Researcher: The target is a phage portal protein, with this sequence: MSSLSAFLNPIKAENRKVCVSDRFQENGKTVPFVIRPIGQDENEQIIRKHTKKDKKGVEYFDRVAYNQELVAAAVVEPDLKSEELQKAYGVIGEAKLLTKMLYIGEYAELMQEVQELSGLDKDINDDIEEAKN

The starting design is a 63-residue minibinder: MSEYDYLNLFFDAQFAYLDTKSAAPLDAMEAALRKLDEFGPDYSAYWRVYEKSLRRYEARVRQ

The predicted pose of the binder on its target:
């Protein structure tokens, strides 16, 4: 009995389409955002990027900036690295582009979907219990 | 404390809630939101994030 092949060939989580607003349309039809799950290695890289030092050299964590980059990294469509898109919104960088594109409620919804897809918000026992009720 | 500082407190608490599913982070989220409301911007979307978490917490503890 071998479990190694299961870990060699895991089922990959699928990207998720998220409609945060009807403001983004093509030919009169709403175009959703597409997000991907964030792996632990990438999450740790973003954490390290936003662990900063104050004027006295003491480390602190900028959770707002971390969250903004986490959400932006998860977006597959639209391509937030697009120079054309960044120029249209007058910004440089994927995270800043996203904050310029979305109203606060649209951003909060996208943020929650990113957290859920990556397992940060999911509680499988709560979900099972809600399905029974 | 600045608006940005309270946003950090809110998100610190939100992630703590995701990690622990306990009441203390929920209290911290609410406290941060009450301060954020004093700065002018409409934070109703973040109140909805808090309220969703609170409803899930309450449903779990009532069982």
């Amino acid at each position: 009995m071998s479990s190694l092949s299961a870990f060699l060939n895991p089922i990959k989580a699928e990207n998720r389409k998220v409609c945060v607003s009807d403001r983004f349309q093509e030919n009169g039809k709403t175009v959703p955002f597409v997000i991907r799950p964030i792996g632990q290695d990438e999450n740790e890289q973003i954490i390290r990027k936003h662990t900063k030092k104050d004027k006295k050299g003491v480390e602190y964590f900028d959770r707002v900036a971390y969250n903004q980059e986490l959400v932006a990294a998860a977006v597959v469509e639209p391509d937030l690295k697009s120079e054309e898109l960044q120029k249209a919104y007058g910004v440089i960088g994927e995270a800043k582009l996203l904050t310029k594109m979305l109203y606060i409620g649209e951003y909060a919804e996208l943020m929650q979907e990113v957290q859920e897809l990556s397992g940060l918000d999911k509680d499988i026992n709560d979900d099972i219990e809600e399905a029974k009720n | 404390m600045s608006e940005y500082d309270y946003l950090n407190l809110f998100f610190d608490a939100q992630f703590a809630y995701l990690d622990t599913k306990s009441a203390a982070p929920l209290d911290a989220m609410e406290a941060a939101l009450r301060k954020l409301d004093e700065f002018g911007p409409d934070y109703s979307a973040y109140w909805r994030v808090y309220e969703k978490s609170l409803r899930r917490y309450e449903a779990r503890v009532r069982q």

Where do the two meet?

Modeller: The structures and binding outcomes here are all computed predictions, not measurements. Binder helix 1 lies along target D62, R63, V64 and Y66, and also reaches M111, Q115, L120 and D121. Binder helix 3 rests against target I104, G105, A108 and Q112. Binder K21 and R56 form salt bridges with D123 and D121, respectively, in a target loop.

Researcher: Is binding up, down or flat after N8F?

Modeller: Sharply down, in the prediction. Binder N8, in helix 1, hydrogen-bonds to the backbone of target R63 and V64 and rests against V64. With phenylalanine, the binder cannot be placed reliably. A bulky ring with no polar group probably fits poorly so close to the backbone. The starting sequence remains the working design.

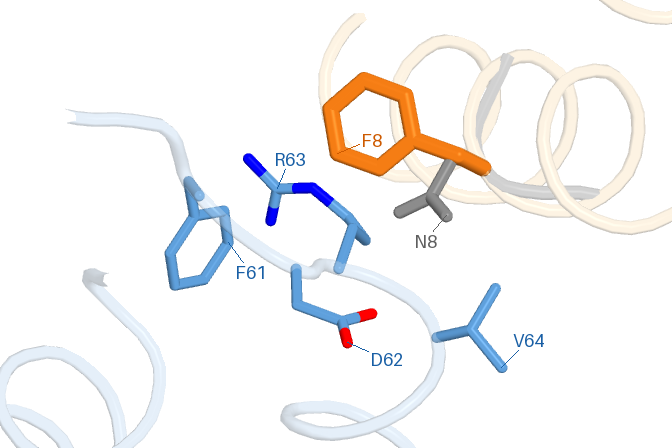
N8F is overlaid on the earlier design's pose, with the old side chain in gray, the new one in orange and target F61, D62, R63 and V64 in blue. Throughout, dashed lines are the polar contacts of just the one model drawn; the text follows the consensus of the predictions, so the two can differ.

Researcher: True or false: L18F boosts affinity for the target.

Modeller: True, predicted affinity rises. Binder L18, in helix 1, touches target L120 and D121. Phenylalanine keeps those contacts and also reaches Q115, so the larger ring may cover this patch more fully. Elsewhere, binder F15 now meets target L120, and binder R60 gains a salt bridge to target D123. L18F joins the working design.

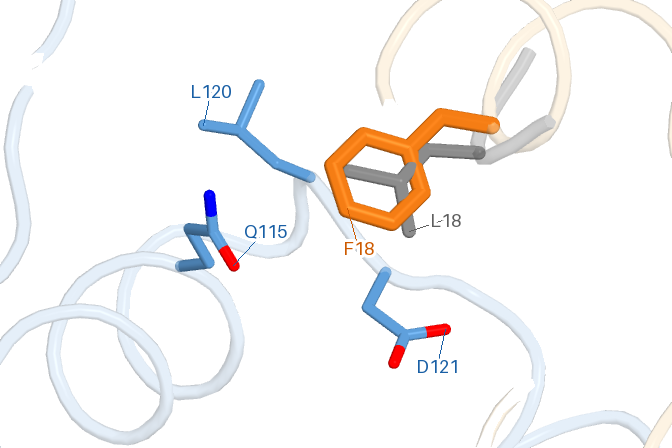
L18F is shown with target Q115, L120 and D121.

Researcher: Does N8E make this a better or a worse binder?

Modeller: A far worse one, by prediction. Where asparagine bonds to the backbone of target R63 and V64, this variant has no dependable pose to inspect. Glutamate is longer and negatively charged, which may be unwelcome beside target D62. N8 stays.

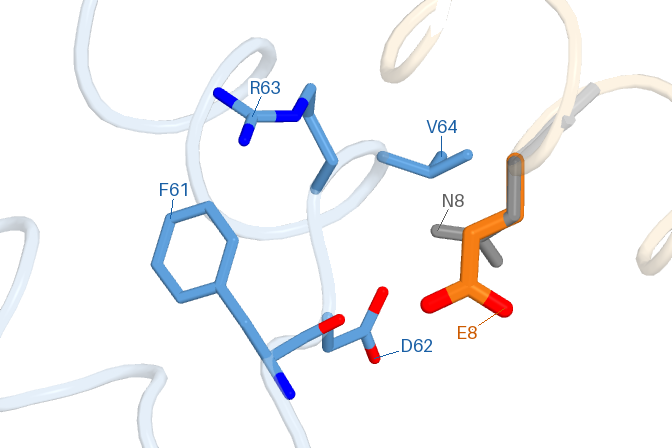
N8E is superimposed on the earlier design's pose beside target D62, R63 and V64.

Researcher: In which direction does binding move with F15Y?

Modeller: Upward: modelled binding improves. Binder F15, in helix 1, sits against target R63, Y66 and L120. Tyrosine preserves that packing and adds hydrogen bonds to target N67 and Q115. Its hydroxyl seems to suit the polar groups at the end of the ring, even though the salt bridge from binder R60 to target D123 drops out. The working design is now F15Y/L18F.

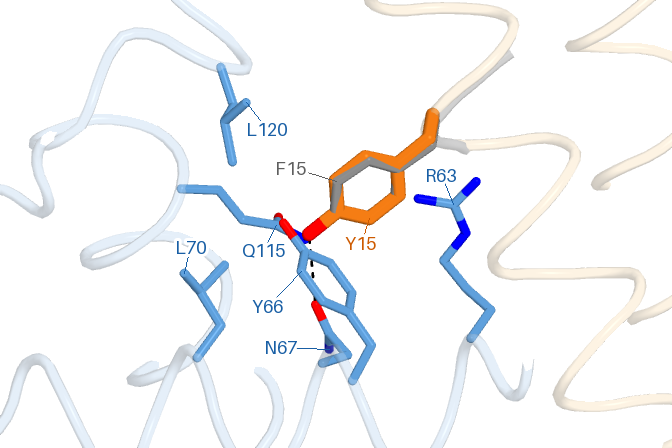
F15Y is shown among target R63, Y66, N67, L70, Q115 and L120.

Researcher: Tighter or looser binding after Y4N?

Modeller: Looser, as computed. Binder Y4, near the start of helix 1, hydrogen-bonds to target D62 and lies against D62 and V64. Asparagine only grazes V64. Although polar, it is probably too short to reach D62 as tyrosine does. The working design keeps Y4.

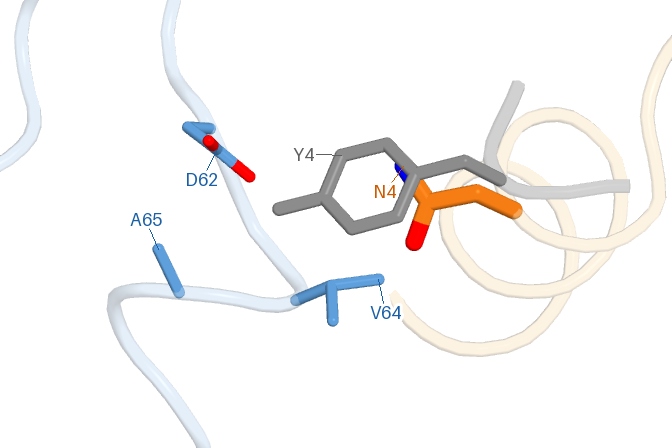
Y4N is shown next to target D62, V64 and A65.

Researcher: What is the verdict on D12N?

Modeller: Neutral for predicted binding. Binder D12, in helix 1, forms a salt bridge with target R63. Asparagine hydrogen-bonds to the same arginine and packs against it, while binder F11 loses contact with target V64. A neutral polar partner for R63 appears to serve about as well as a charged one. The mutation is not carried forward.

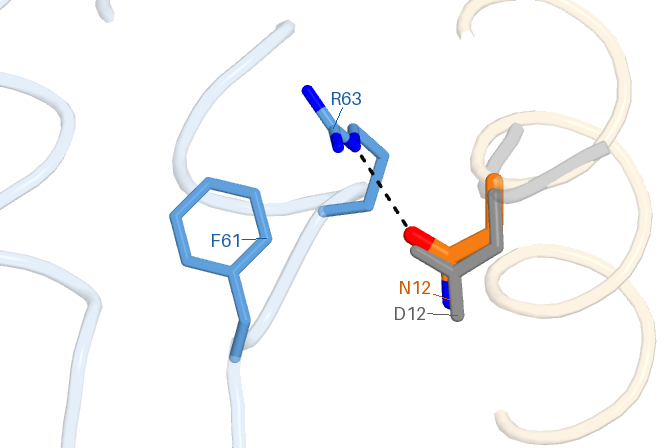
D12N is shown with target F61 and R63.

Researcher: Does A59Q send binding up or down, or leave it flat?

Modeller: The prediction is flat. Neither alanine nor glutamine at this helix 3 position keeps a steady contact with the target. Salt bridges appear elsewhere, from binder R56 to target D127 and from binder R60 to target D123, but bring no clear benefit. A59 stays.

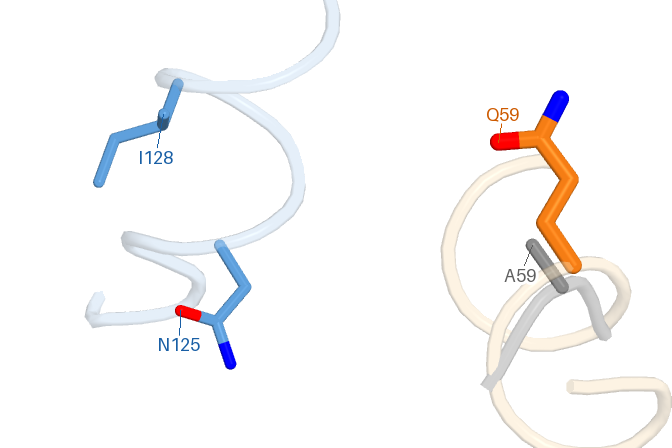
A59Q is shown with target N125 and I128.

Researcher: True or false: N8E raises affinity now that the working design includes F15Y.

Modeller: False; predicted affinity falls steeply. Here glutamate retains asparagine's hydrogen bonding to the backbone of target R63 and V64, and it packs against both residues. However, its negative charge sits close to target D62, and binder Y4 loses its packing against D62. Repulsion and extra length are plausible causes, and backbone hydrogen bonds alone seem insufficient. N8 is retained.

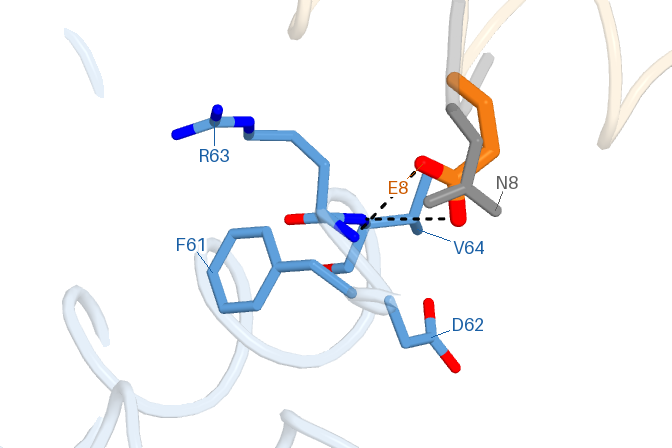
N8E is shown beside target F61, D62, R63 and V64.

Researcher: Is the binder better or worse with N8L?

Modeller: It is expected to be much worse, and no trustworthy pose emerges. Leucine is uncharged and close to asparagine in size, but its side chain cannot hydrogen-bond to the backbone of target R63 and V64. This suggests that the position needs polarity as well as a suitable size. The working design is unchanged.

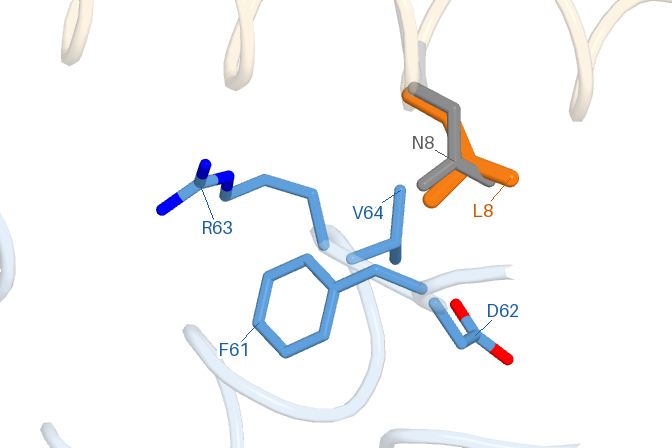
N8L is laid over the earlier design's pose near target D62, R63 and V64.

Researcher: Which way does R48K shift binding?

Modeller: Neither way, in the prediction. Binder R48 is in helix 3 and has no lasting target contact, nor does the lysine replacing it. Binder A45 loses its contact with target G105 at little apparent cost. Swapping positive side chains here probably changes too little to matter, and R48 stays.

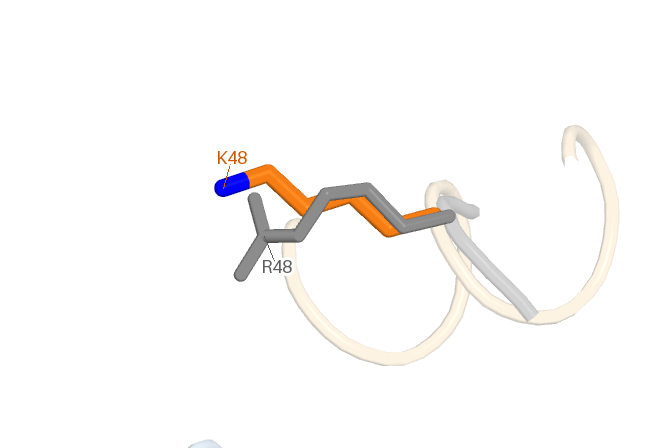
R48K is shown with no target residue near enough to be drawn.

Researcher: Does Y4F make binding tighter or looser?

Modeller: Much looser, as modelled. Phenylalanine still touches target V64 but loses tyrosine's hydrogen bond and packing with D62. New contacts elsewhere, binder D12 packing against target R63 and binder R48 pairing with target E109, do not compensate. Both Y4N and Y4F give up D62, which points to the tyrosine hydroxyl as important, though the contacts do not explain why phenylalanine fares worse. Y4 is kept.

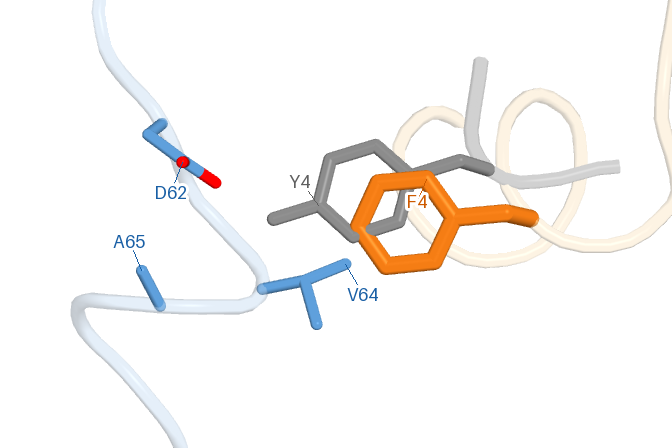
Y4F is shown with target D62, V64 and A65.

Researcher: And the verdict on N8W?

Modeller: Strongly detrimental to predicted binding. Asparagine's close fit against the backbone of target R63 and V64 gives way to a complex with no reliable arrangement. Tryptophan is probably too large. Together with phenylalanine, glutamate and leucine, it suggests that this spot needs a side chain that is at once compact, neutral and polar. N8 remains.

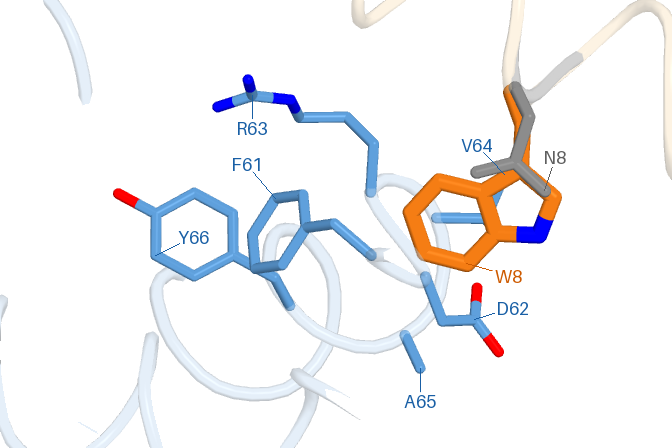
N8W is placed on the earlier design's pose alongside target F61 through Y66.

Researcher: Up, down or flat after R56Y?

Modeller: Computed binding is flat. In the working design, binder R56 in helix 3 forms salt bridges with target E116 and D121, hydrogen-bonds to the D121 backbone and touches D123. Tyrosine instead lies against target D123, I124 and D127, while binder R60 gains a salt bridge to D123. The new contacts may roughly offset the lost ones. R56 stays.

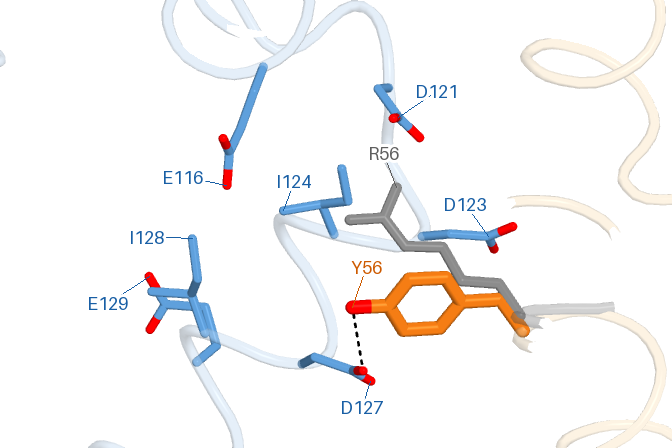
R56Y is shown with target residues including E116, D121, D123, I124 and D127.

Researcher: True or false: A59Y increases affinity.

Modeller: False; predicted affinity stays about level. Despite its size, tyrosine finds no steady target contact here, just like alanine and glutamine. Binder position 59 seems to lie outside the interface, and the mutation is left out.

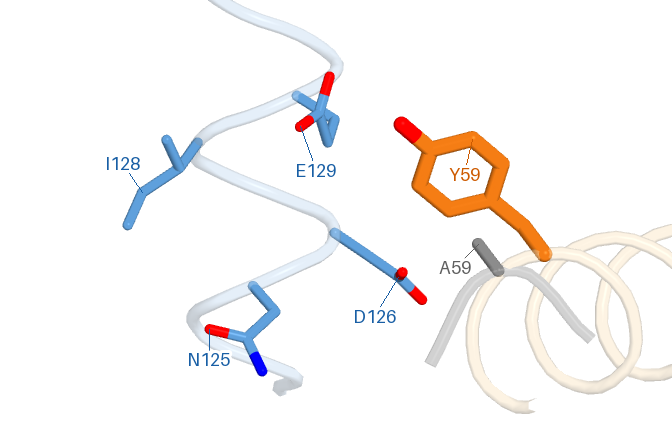
A59Y is shown with target N125, D126, I128 and E129.

Researcher: Does F11L give a better or a worse binder?

Modeller: A better one, according to the prediction. Binder F11, in helix 1, contacts target R63, V64, N67 and M111, and leucine meets the same residues, so those contacts alone do not explain the gain. Elsewhere, binder D12 now packs against target R63, and binder Y46 reaches target M111. The smaller side chain may let its neighbours settle closer. F11L joins F15Y/L18F in the working design.

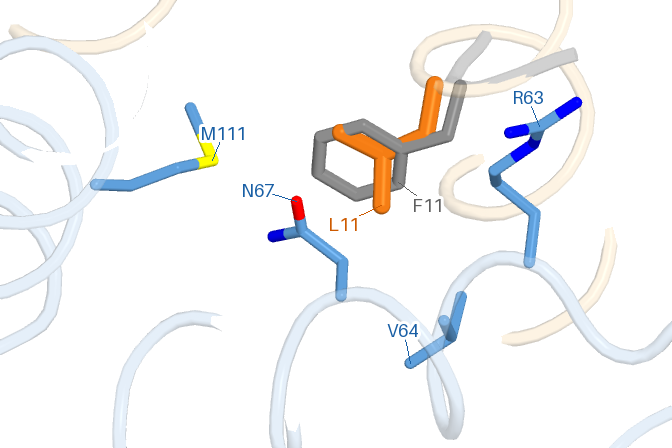
F11L is shown among target R63, V64, N67 and M111.

Researcher: What is the direction of any change with Y15M?

Modeller: Downward: modelled binding deteriorates greatly. Binder Y15 packs against target R63, Y66 and L120 and hydrogen-bonds to N67 and Q115. Methionine keeps only the R63 contact, and binder Y46 loses touch with target M111. Read alongside F15Y, this suggests that the ring supplies the packing and the hydroxyl adds to it. Y15 is kept.

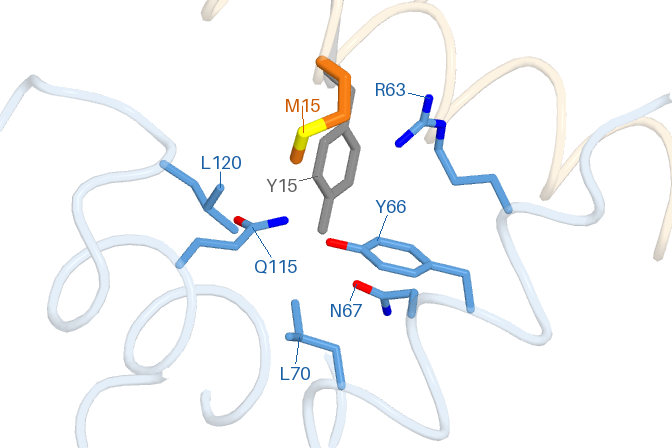
Y15M is shown with target R63, Y66, N67, L70, Q115 and L120.

Researcher: Tighter or looser with V49S?

Modeller: Predicted binding is looser. Binder V49, in helix 3, rests against target Q112, which serine hardly reaches. Valine's branched, nonpolar side chain probably covers the carbon portion of the glutamine better than a small polar one can. V49 stays.

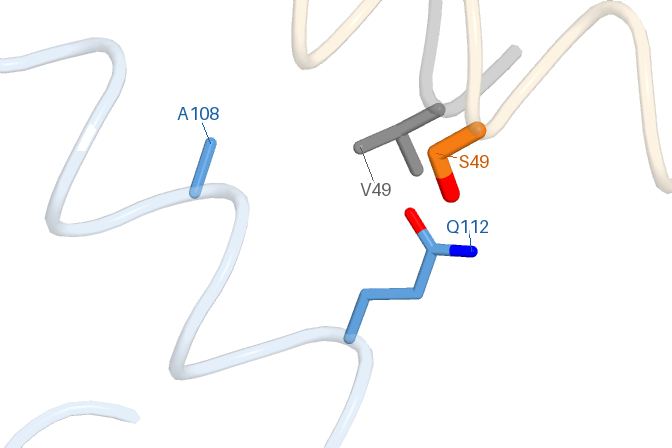
V49S is shown beside target A108 and Q112.

Researcher: Which design ranks best overall?

Modeller: F11L/F15Y/L18F, which is predicted to bind far better than the starting design and has a confidently modelled interface. Its sequence is: MSEYDYLNLFLDAQYAYFDTKSAAPLDAMEAALRKLDEFGPDYSAYWRVYEKSLRRYEARVRQ

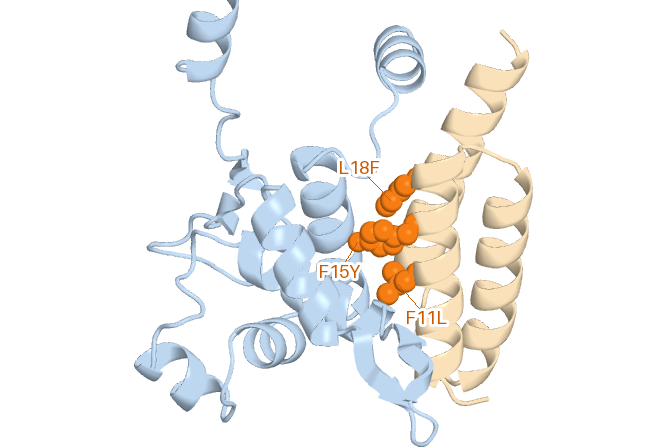
The whole F11L/F15Y/L18F complex is shown with the target in pale blue, the binder in pale orange and the side chains that differ from the start as orange spheres.

Researcher: What does this target want from a binder?

Modeller: The predictions favor a helix 1 that combines well-placed hydrogen bonds with close packing. That means tyrosine at binder position 4 to reach target D62, asparagine at 8 against the backbone of target R63 and V64, and tyrosine at 15 to pack while bonding to target N67 and Q115. Hydrophobic size depends on the spot: leucine is preferred over phenylalanine at binder position 11, and the reverse holds at 18. Either aspartate or asparagine at 12 can partner target R63.

On helix 3, the predictions favor valine over serine at 49, against target Q112. Binder Y43, A45 and Y46 cover the patch around target I104, G105 and A108, though no variant tests them. Binder K21, K52, R56 and R60 pair with the target's acidic E116, D121, D123 and D126, but tyrosine does about as well at 56, and the mutations at 48 and 59 make little difference.

The changes to avoid, on these predictions, are bulky, nonpolar or acidic side chains at binder position 8, loss of the tyrosine hydroxyl at 4, a flexible nonaromatic replacement at 15, and a small polar side chain at 49.